# Stepwise substitutions in a minibinder against a MarR family regulator

The target is a MarR family transcriptional regulator from Bacillota.

Target sequence: MTDIDQKTKDYSRIRDNQMSIFENYARKKGLQSKSMLILMWIYDNPEGIPQHAIAQKTYSTKQVVNATIKSFKEKGYLLFEENPQDKRMKLIKMSEKGRAYAASVLDLLEKAETLAMSELTPTEQDLLLRISRKFTDALARTIGDYHD

Starting minibinder: SEEERLRRRLDELAREARALARELRRLARQFRQSGREADAERAEQLLGRAQFALSIINFAREDDDDDDDDLAEKEAYYDLARQILQQARAEARQ

All structures and binding outcomes here are computed predictions rather than measurements.

## Step 1: D69E + D70P

In a binder loop, D69 forms a salt bridge with target K62, while D70 has no lasting contact. The pair is predicted to improve binding and becomes the working design. E69 keeps the bridge, and binder E62 gains a backbone hydrogen bond to K62. P70 makes no contact, but may help by stiffening the loop.

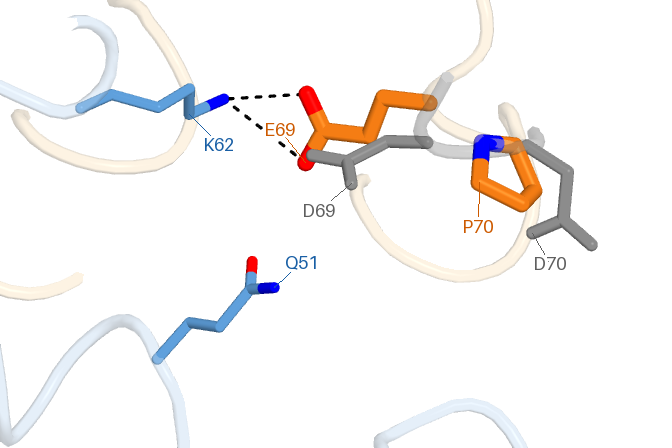
D69E + D70P near target Q51 and K62, with old side chains gray, new ones orange and target residues blue. Each close-up shows one of several predicted models, with close polar atoms joined by dashes; the description keeps to bonds found in a majority of the models.

## Step 2: F59D + E75D

Binder F59, in helix 2, rests against target Q51, H52, A55 and K62, and its backbone hydrogen-bonds to K62. Binder E75 grazes target R88. The change is computed to be strongly unfavorable, and the complex cannot be modelled reliably. Replacing a well-surrounded ring with a small charged group is the likelier cause.

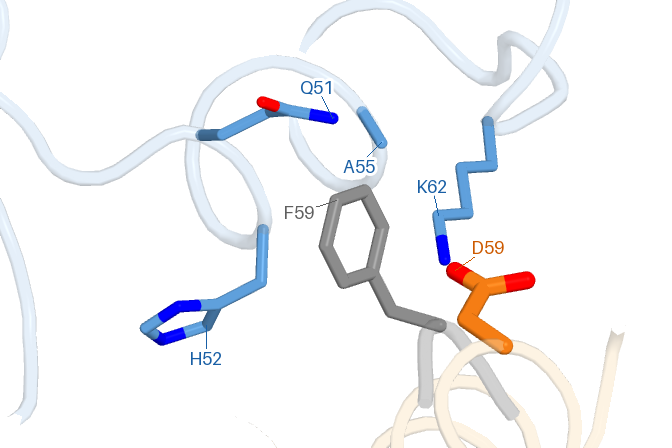
F59D with target Q51, H52, A55 and K62.

## Step 3: A40E + G48A + I56T + D65P

Binder I56 lies against target H52, and D65 brushes target Q63. A40 and G48 have no stable contacts. The set is predicted to strengthen binding and is carried forward. T56 still meets H52, while the other new residues make no regular contact. Binder F52 adds packing with target H52 and A53, and binder D64 with target K62. Alanine may steady the helix and proline the loop, but their contributions cannot be separated.

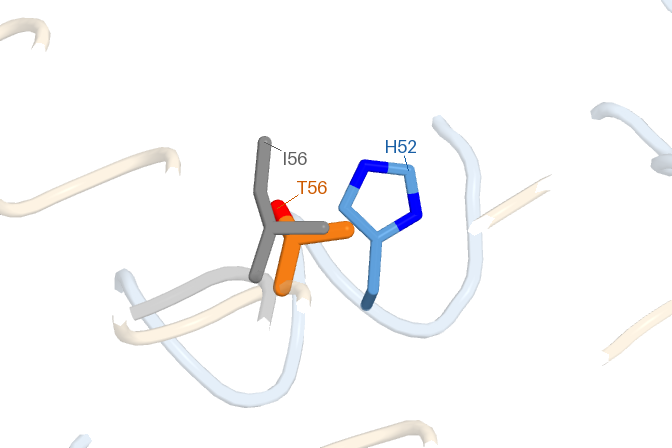
I56T beside target H52.

## Step 4: D39E + F52Y + A88V

Binder F52 touches target H52, A53 and Q56, while D39 and A88 lie off the interface. Predicted binding is essentially unchanged, so the working design stays. Y52 hydrogen-bonds to H52 and keeps Q56 but leaves A53, perhaps an even trade of packing for a polar bond.

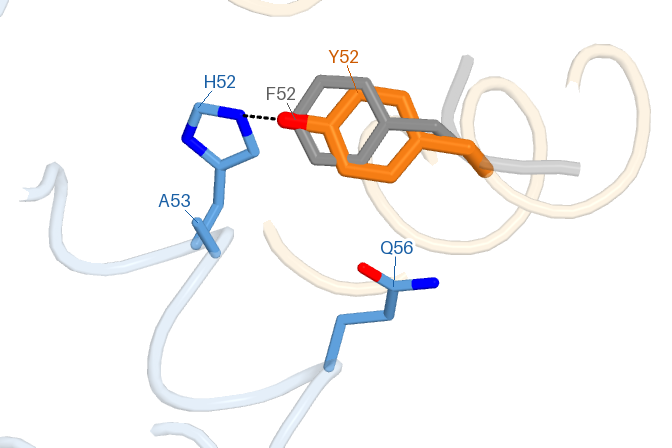
F52Y with target H52, A53 and Q56.

## Step 5: F59Y + E69D

Binder F59 sits among target Q51, H52, A55 and K62, and binder E69 pairs with K62. These substitutions are predicted to weaken binding sharply. Y59 retains the packing and hydrogen-bonds to Q51, but its backbone bond to K62 is gone, as is the salt bridge from position 69. New polar contacts appear elsewhere, including binder R29 with target D148, while binder F52 loses target A53 and binder D64 loses target Q63. The added hydroxyl may shift the fit, although the shorter acid could also contribute.

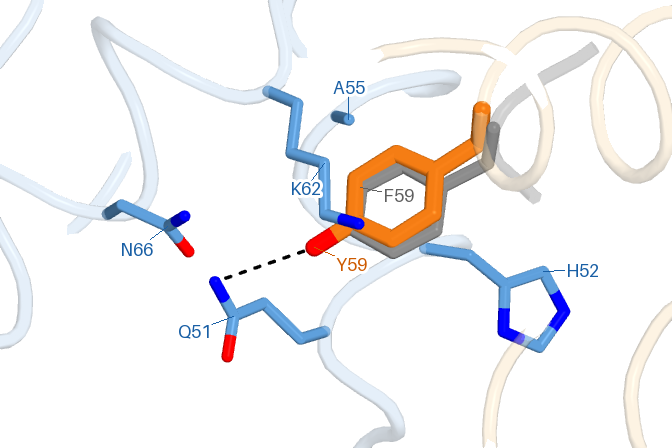
F59Y with target Q51, H52, A55, K62 and N66.

## Step 6: F52Y + A60E + E62Y

Binder F52 contacts target H52, A53 and Q56. Binder A60 skims target K62, which binder E62 holds through packing and hydrogen bonds. The combination is computed to be highly unfavorable and yields no trustworthy structure. Since F52Y was tolerated in step 4, suspicion falls on the substitutions beside K62.

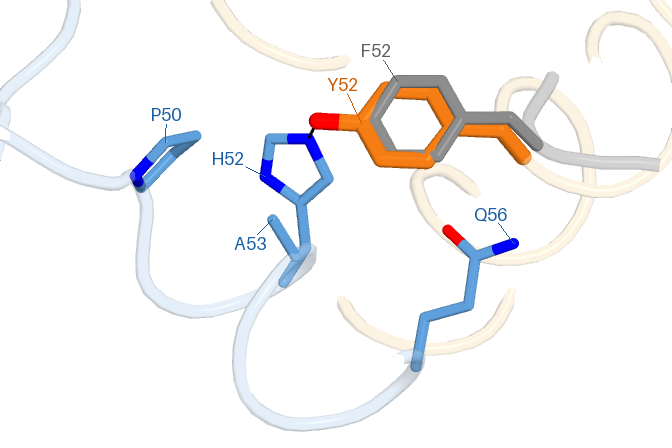
F52Y with target P50, H52, A53 and Q56.

## Step 7: F59A + A60G + E62I + L80N

Binder F59, A60 and E62 all border target K62, and binder L80 leans on target M89. The set is predicted to impair binding severely, leaving the binder's placement uncertain. Removing the ring and the acid together probably strips away much of the support around K62.

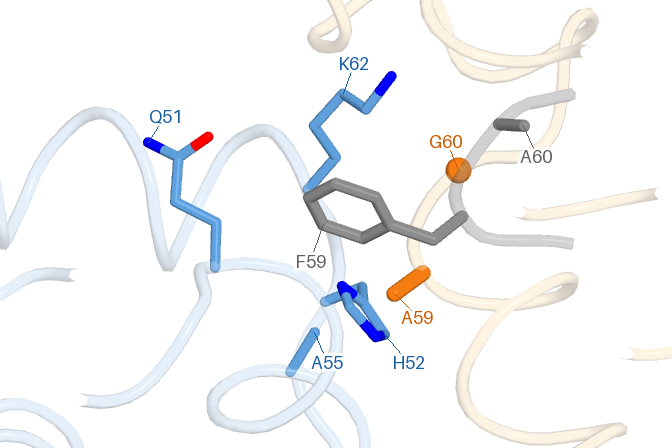
F59A + A60G overlaid on the working design's pose, with target Q51, H52, A55 and K62.

## Step 8: F52Y + D63E

Binder F52 meets target H52, A53 and Q56, whereas binder D63 has no regular partner. The pair is computed to be about neutral and is not kept. Y52 again hydrogen-bonds to H52 and stays against Q56, and E63 finds no partner. Either aromatic residue seems to suit position 52.

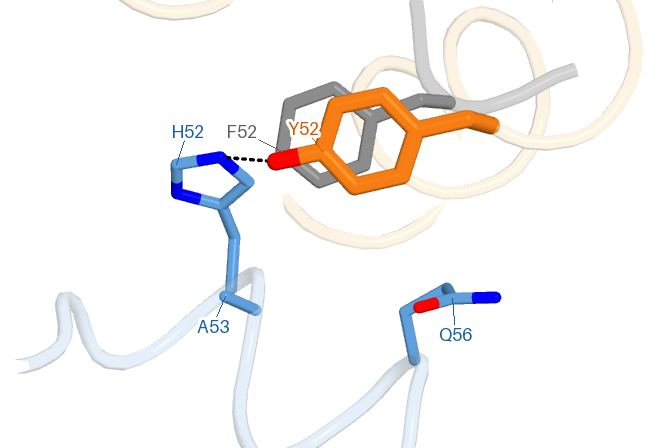
F52Y beside target H52, A53 and Q56.

## Step 9: F52Q + S55Y + F59S + A72Y

Binder F52 and F59 flank target H52, binder S55 touches target Q56, and binder A72 touches target R88. The change is predicted to weaken binding greatly, and no dependable complex emerges. Both original rings are lost, and the new tyrosines may crowd sites that held small residues.

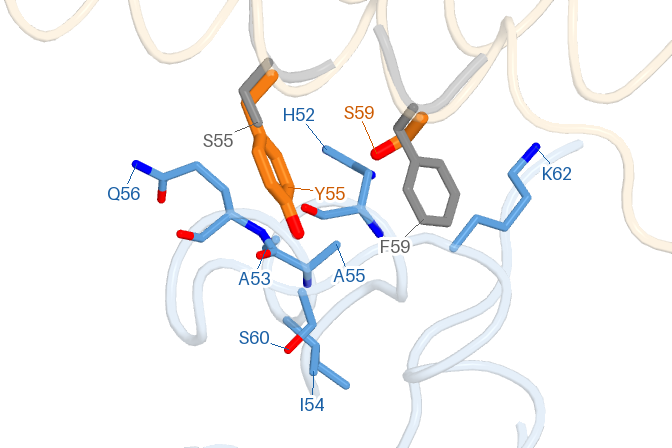
F59S + S55Y overlaid on the working design's pose, with target H52, A53, I54, A55, Q56, S60 and K62.

## Step 10: L27E + F52Y + K74P

Binder L27 and K74 make no sustained contact, and F52 lies against target H52, A53 and Q56. This set is computed to be favorable and becomes the working design. Y52 hydrogen-bonds to H52 and packs with H52 and Q56, while E27 and P74 stay off the target.

The binder's loop contacts also change. E69 switches its salt bridge from target K62 to K73, L71 settles against target Q51 and F80, and A72 leaves target R88. Because F52Y appeared in neutral steps, the other substitutions may matter more. P74, at the start of helix 3, could plausibly redirect the preceding loop.

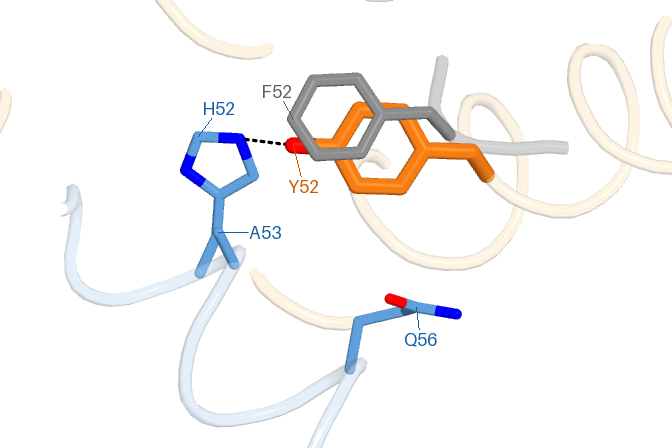
F52Y with target H52, A53 and Q56.

## Step 11: R32E + E44D + S55H + F59N

Binder R32 sits near the like-charged target R141, with which binder E44 forms a salt bridge. Binder S55 meets target Q56, and F59 occupies its site beside target H52 and K62. The set is predicted to impair binding heavily, with no reliable placement. Any relief of charge repulsion is probably outweighed by the other changes, particularly the lost ring.

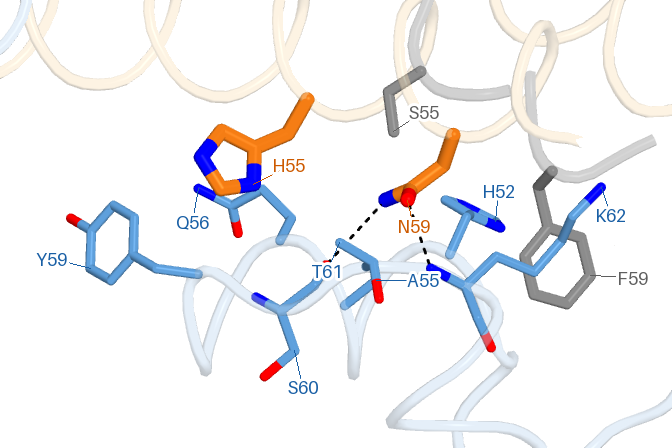
F59N + S55H with target H52, A55, Q56, Y59, S60, T61 and K62.

## Step 12: S34A + A88V + A92L

None of these binder residues holds a contact with the target. Predicted binding stays about level, and the working design is retained. The replacements make no contacts either, so added hydrophobicity here appears to offer little.

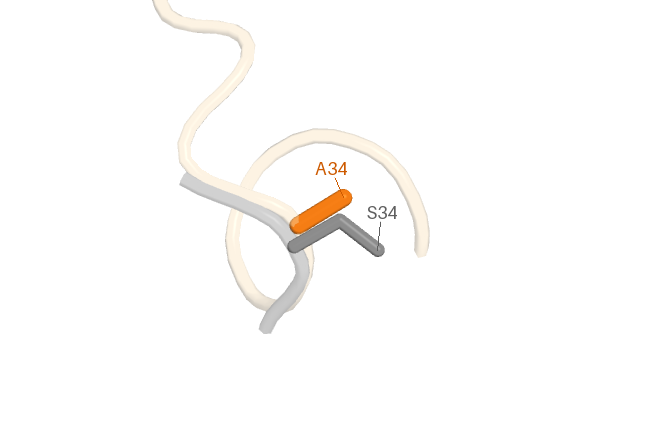
S34A, with no target residue close enough to draw.

## Step 13: F59T + A60E + E69D + L71N

Binder F59 and A60 adjoin target K62, and binder E69 bridges to target K73. Binder L71 nestles among target Q51, F80, K90 and I92, with a backbone hydrogen bond to K90. The substitutions are computed to be very unfavorable, and the binding mode is unresolved. Smaller polar residues at 59 and 71 likely give up packing at both sites.

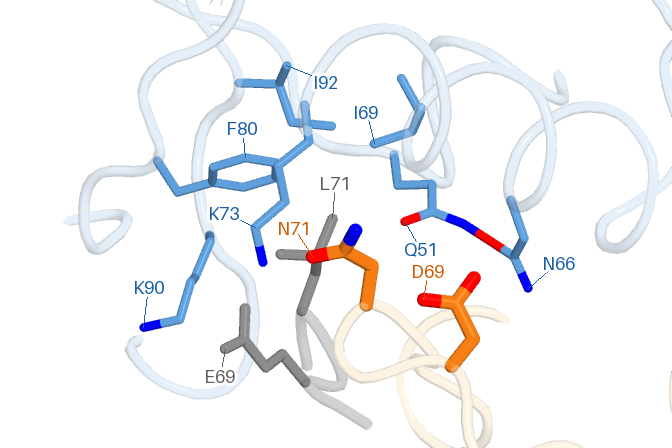
L71N + E69D with target Q51, N66, I69, K73, F80, K90 and I92.

## Step 14: R25Q + A60N + E69R + Y77S

Binder R25 forms salt bridges with target D145 and D148, and binder E69 with target K73. Binder A60 lightly touches target K62, and binder Y77 lies against target H52 and M89. The set is predicted to weaken binding drastically and gives no credible complex. Even with F59 intact, removing a charge, reversing another and losing a ring seems too costly.

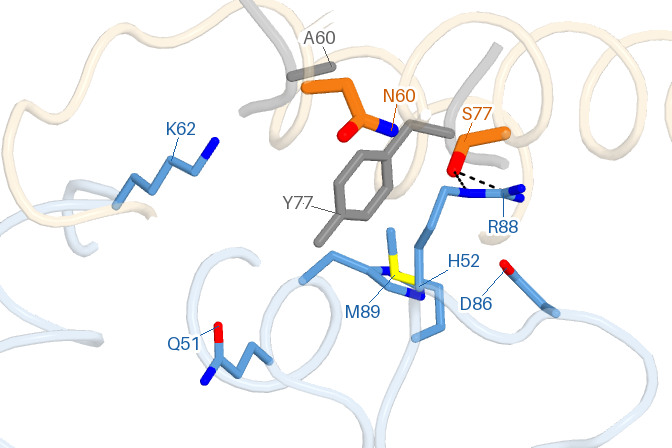
Y77S + A60N with target Q51, H52, K62, D86, R88 and M89.

## Step 15: E44D + Y52H + E62L

Binder E44 pairs with target R141, Y52 hydrogen-bonds to target H52, and E62 grips target K62. A large loss of binding is predicted. The shorter D44 only grazes R141. The binder's new histidine bonds to target Q56 but leaves target H52. L62 keeps its own backbone bond to K62, yet cannot accept a hydrogen bond from the K62 backbone as the glutamate side chain did. Binder S55, T56 and D64 also lose packing, suggesting a general loosening.

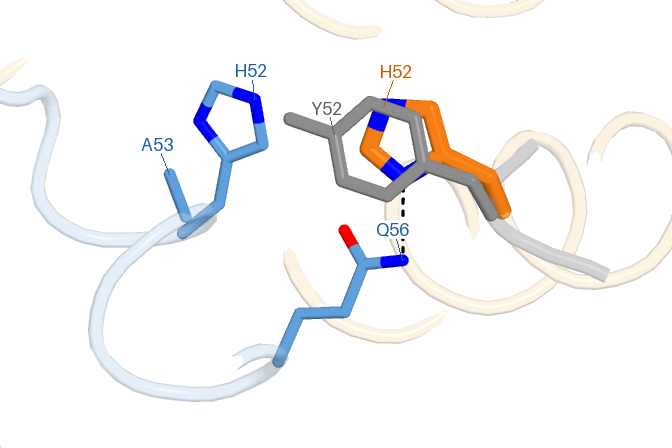
Binder Y52H with target H52, A53 and Q56.

## Step 16: R25K + F59L + A60R + L71W

Binder R25 engages target G144, D145 and D148, F59 and A60 border target K62, and L71 fits against target Q51, F80, K90 and I92. The change is computed to be strongly unfavorable, with no convincing bound arrangement. Charge at 25 and hydrophobicity at 59 and 71 are preserved, so shape may matter. R60 could also repel K62.

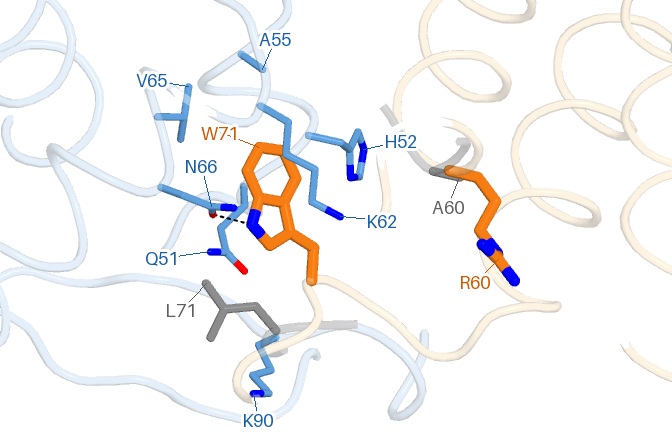
L71W + A60R with target Q51, H52, A55, K62, V65, N66 and K90.

## Step 17: S55A + D64T + D67K + E75G

Binder D64 and D67 hydrogen-bond to target N66, and D64 also lies against target K62 and Q63. Binder S55 meets target Q56, and E75 brushes target R88. These substitutions are predicted to impair binding greatly. Both bonds to N66 vanish, K67 has no partner, and A55, T64 and G75 make only glancing contacts. Binder L71 gains target I69, which apparently cannot offset the loss of loop acids near a positively charged surface.

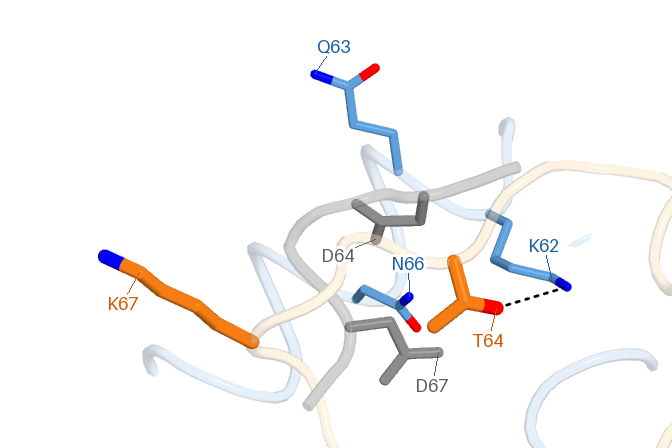
D64T + D67K with target K62, Q63 and N66.

## Step 18: E40Q + F59T + L80N

Binder E40 marginally touches target R141, as binder L80 does target H52 and M89. Binder F59 is enclosed by target Q51, H52, A55 and K62. The set is predicted to weaken binding sharply, and the complex is too uncertain to interpret. With the other contacts so slight, F59T is the leading suspect, though L80N could disturb the binder's fold.

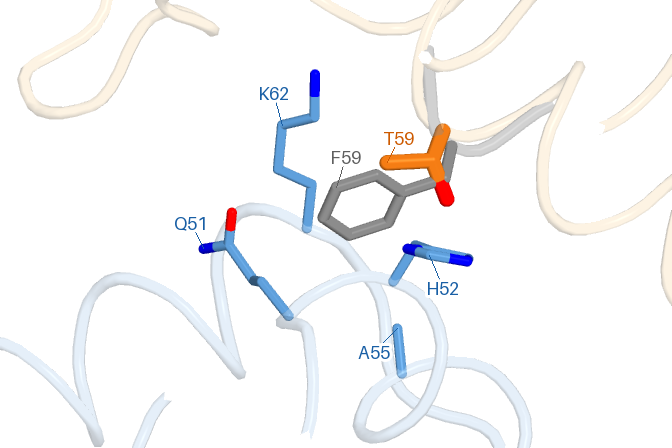
F59T overlaid on the working design's pose, with target Q51, H52, A55 and K62.

## The final design

The best design comes from step 10 and combines L27E + A40E + G48A + F52Y + I56T + D65P + D69E + D70P + K74P. It is predicted to bind far more strongly than the starting design, and its interface is modelled with confidence.

Final sequence: SEEERLRRRLDELAREARALARELRREARQFRQSGREADEERAEQLLARAQYALSTINFAREDDPDDDEPLAEPEAYYDLARQILQQARAEARQ

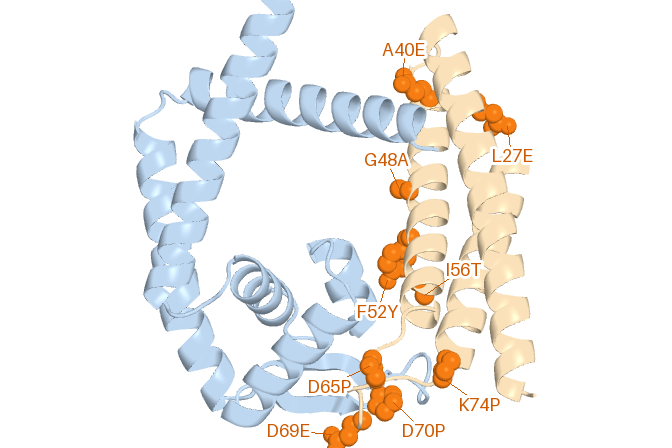
The final complex, with the target pale blue, the binder pale orange and side chains that differ from the start as orange spheres.

## What this target wants from a binder

The predictions favor phenylalanine at binder position 59, against target Q51, H52, A55 and K62. Every variant replacing it fares much worse, even with tyrosine or leucine, although each carries other substitutions too. Nearby, they favor phenylalanine or tyrosine at 52 and small residues at 55 and 60, with binder T56 and Y77 resting against target H52.

In the binder's loop, the models favor acids: E62 at target K62, D64 and D67 at target N66, and E69 at target K73. Binder L71 supplies a medium-sized hydrophobic side chain against target F80 and I92. Prolines at 65, 70 and 74 each arrive in a favorable step, possibly by shaping the backbone.

Complementary charges complete the predicted interface, with binder R25 at target D145 and D148, binder R29 at D145, binder E44 at target R141 and binder D79 at target R88. The predictions argue against removing the interface rings, enlarging position 60, and shortening, neutralizing or reversing the acids that reach the target.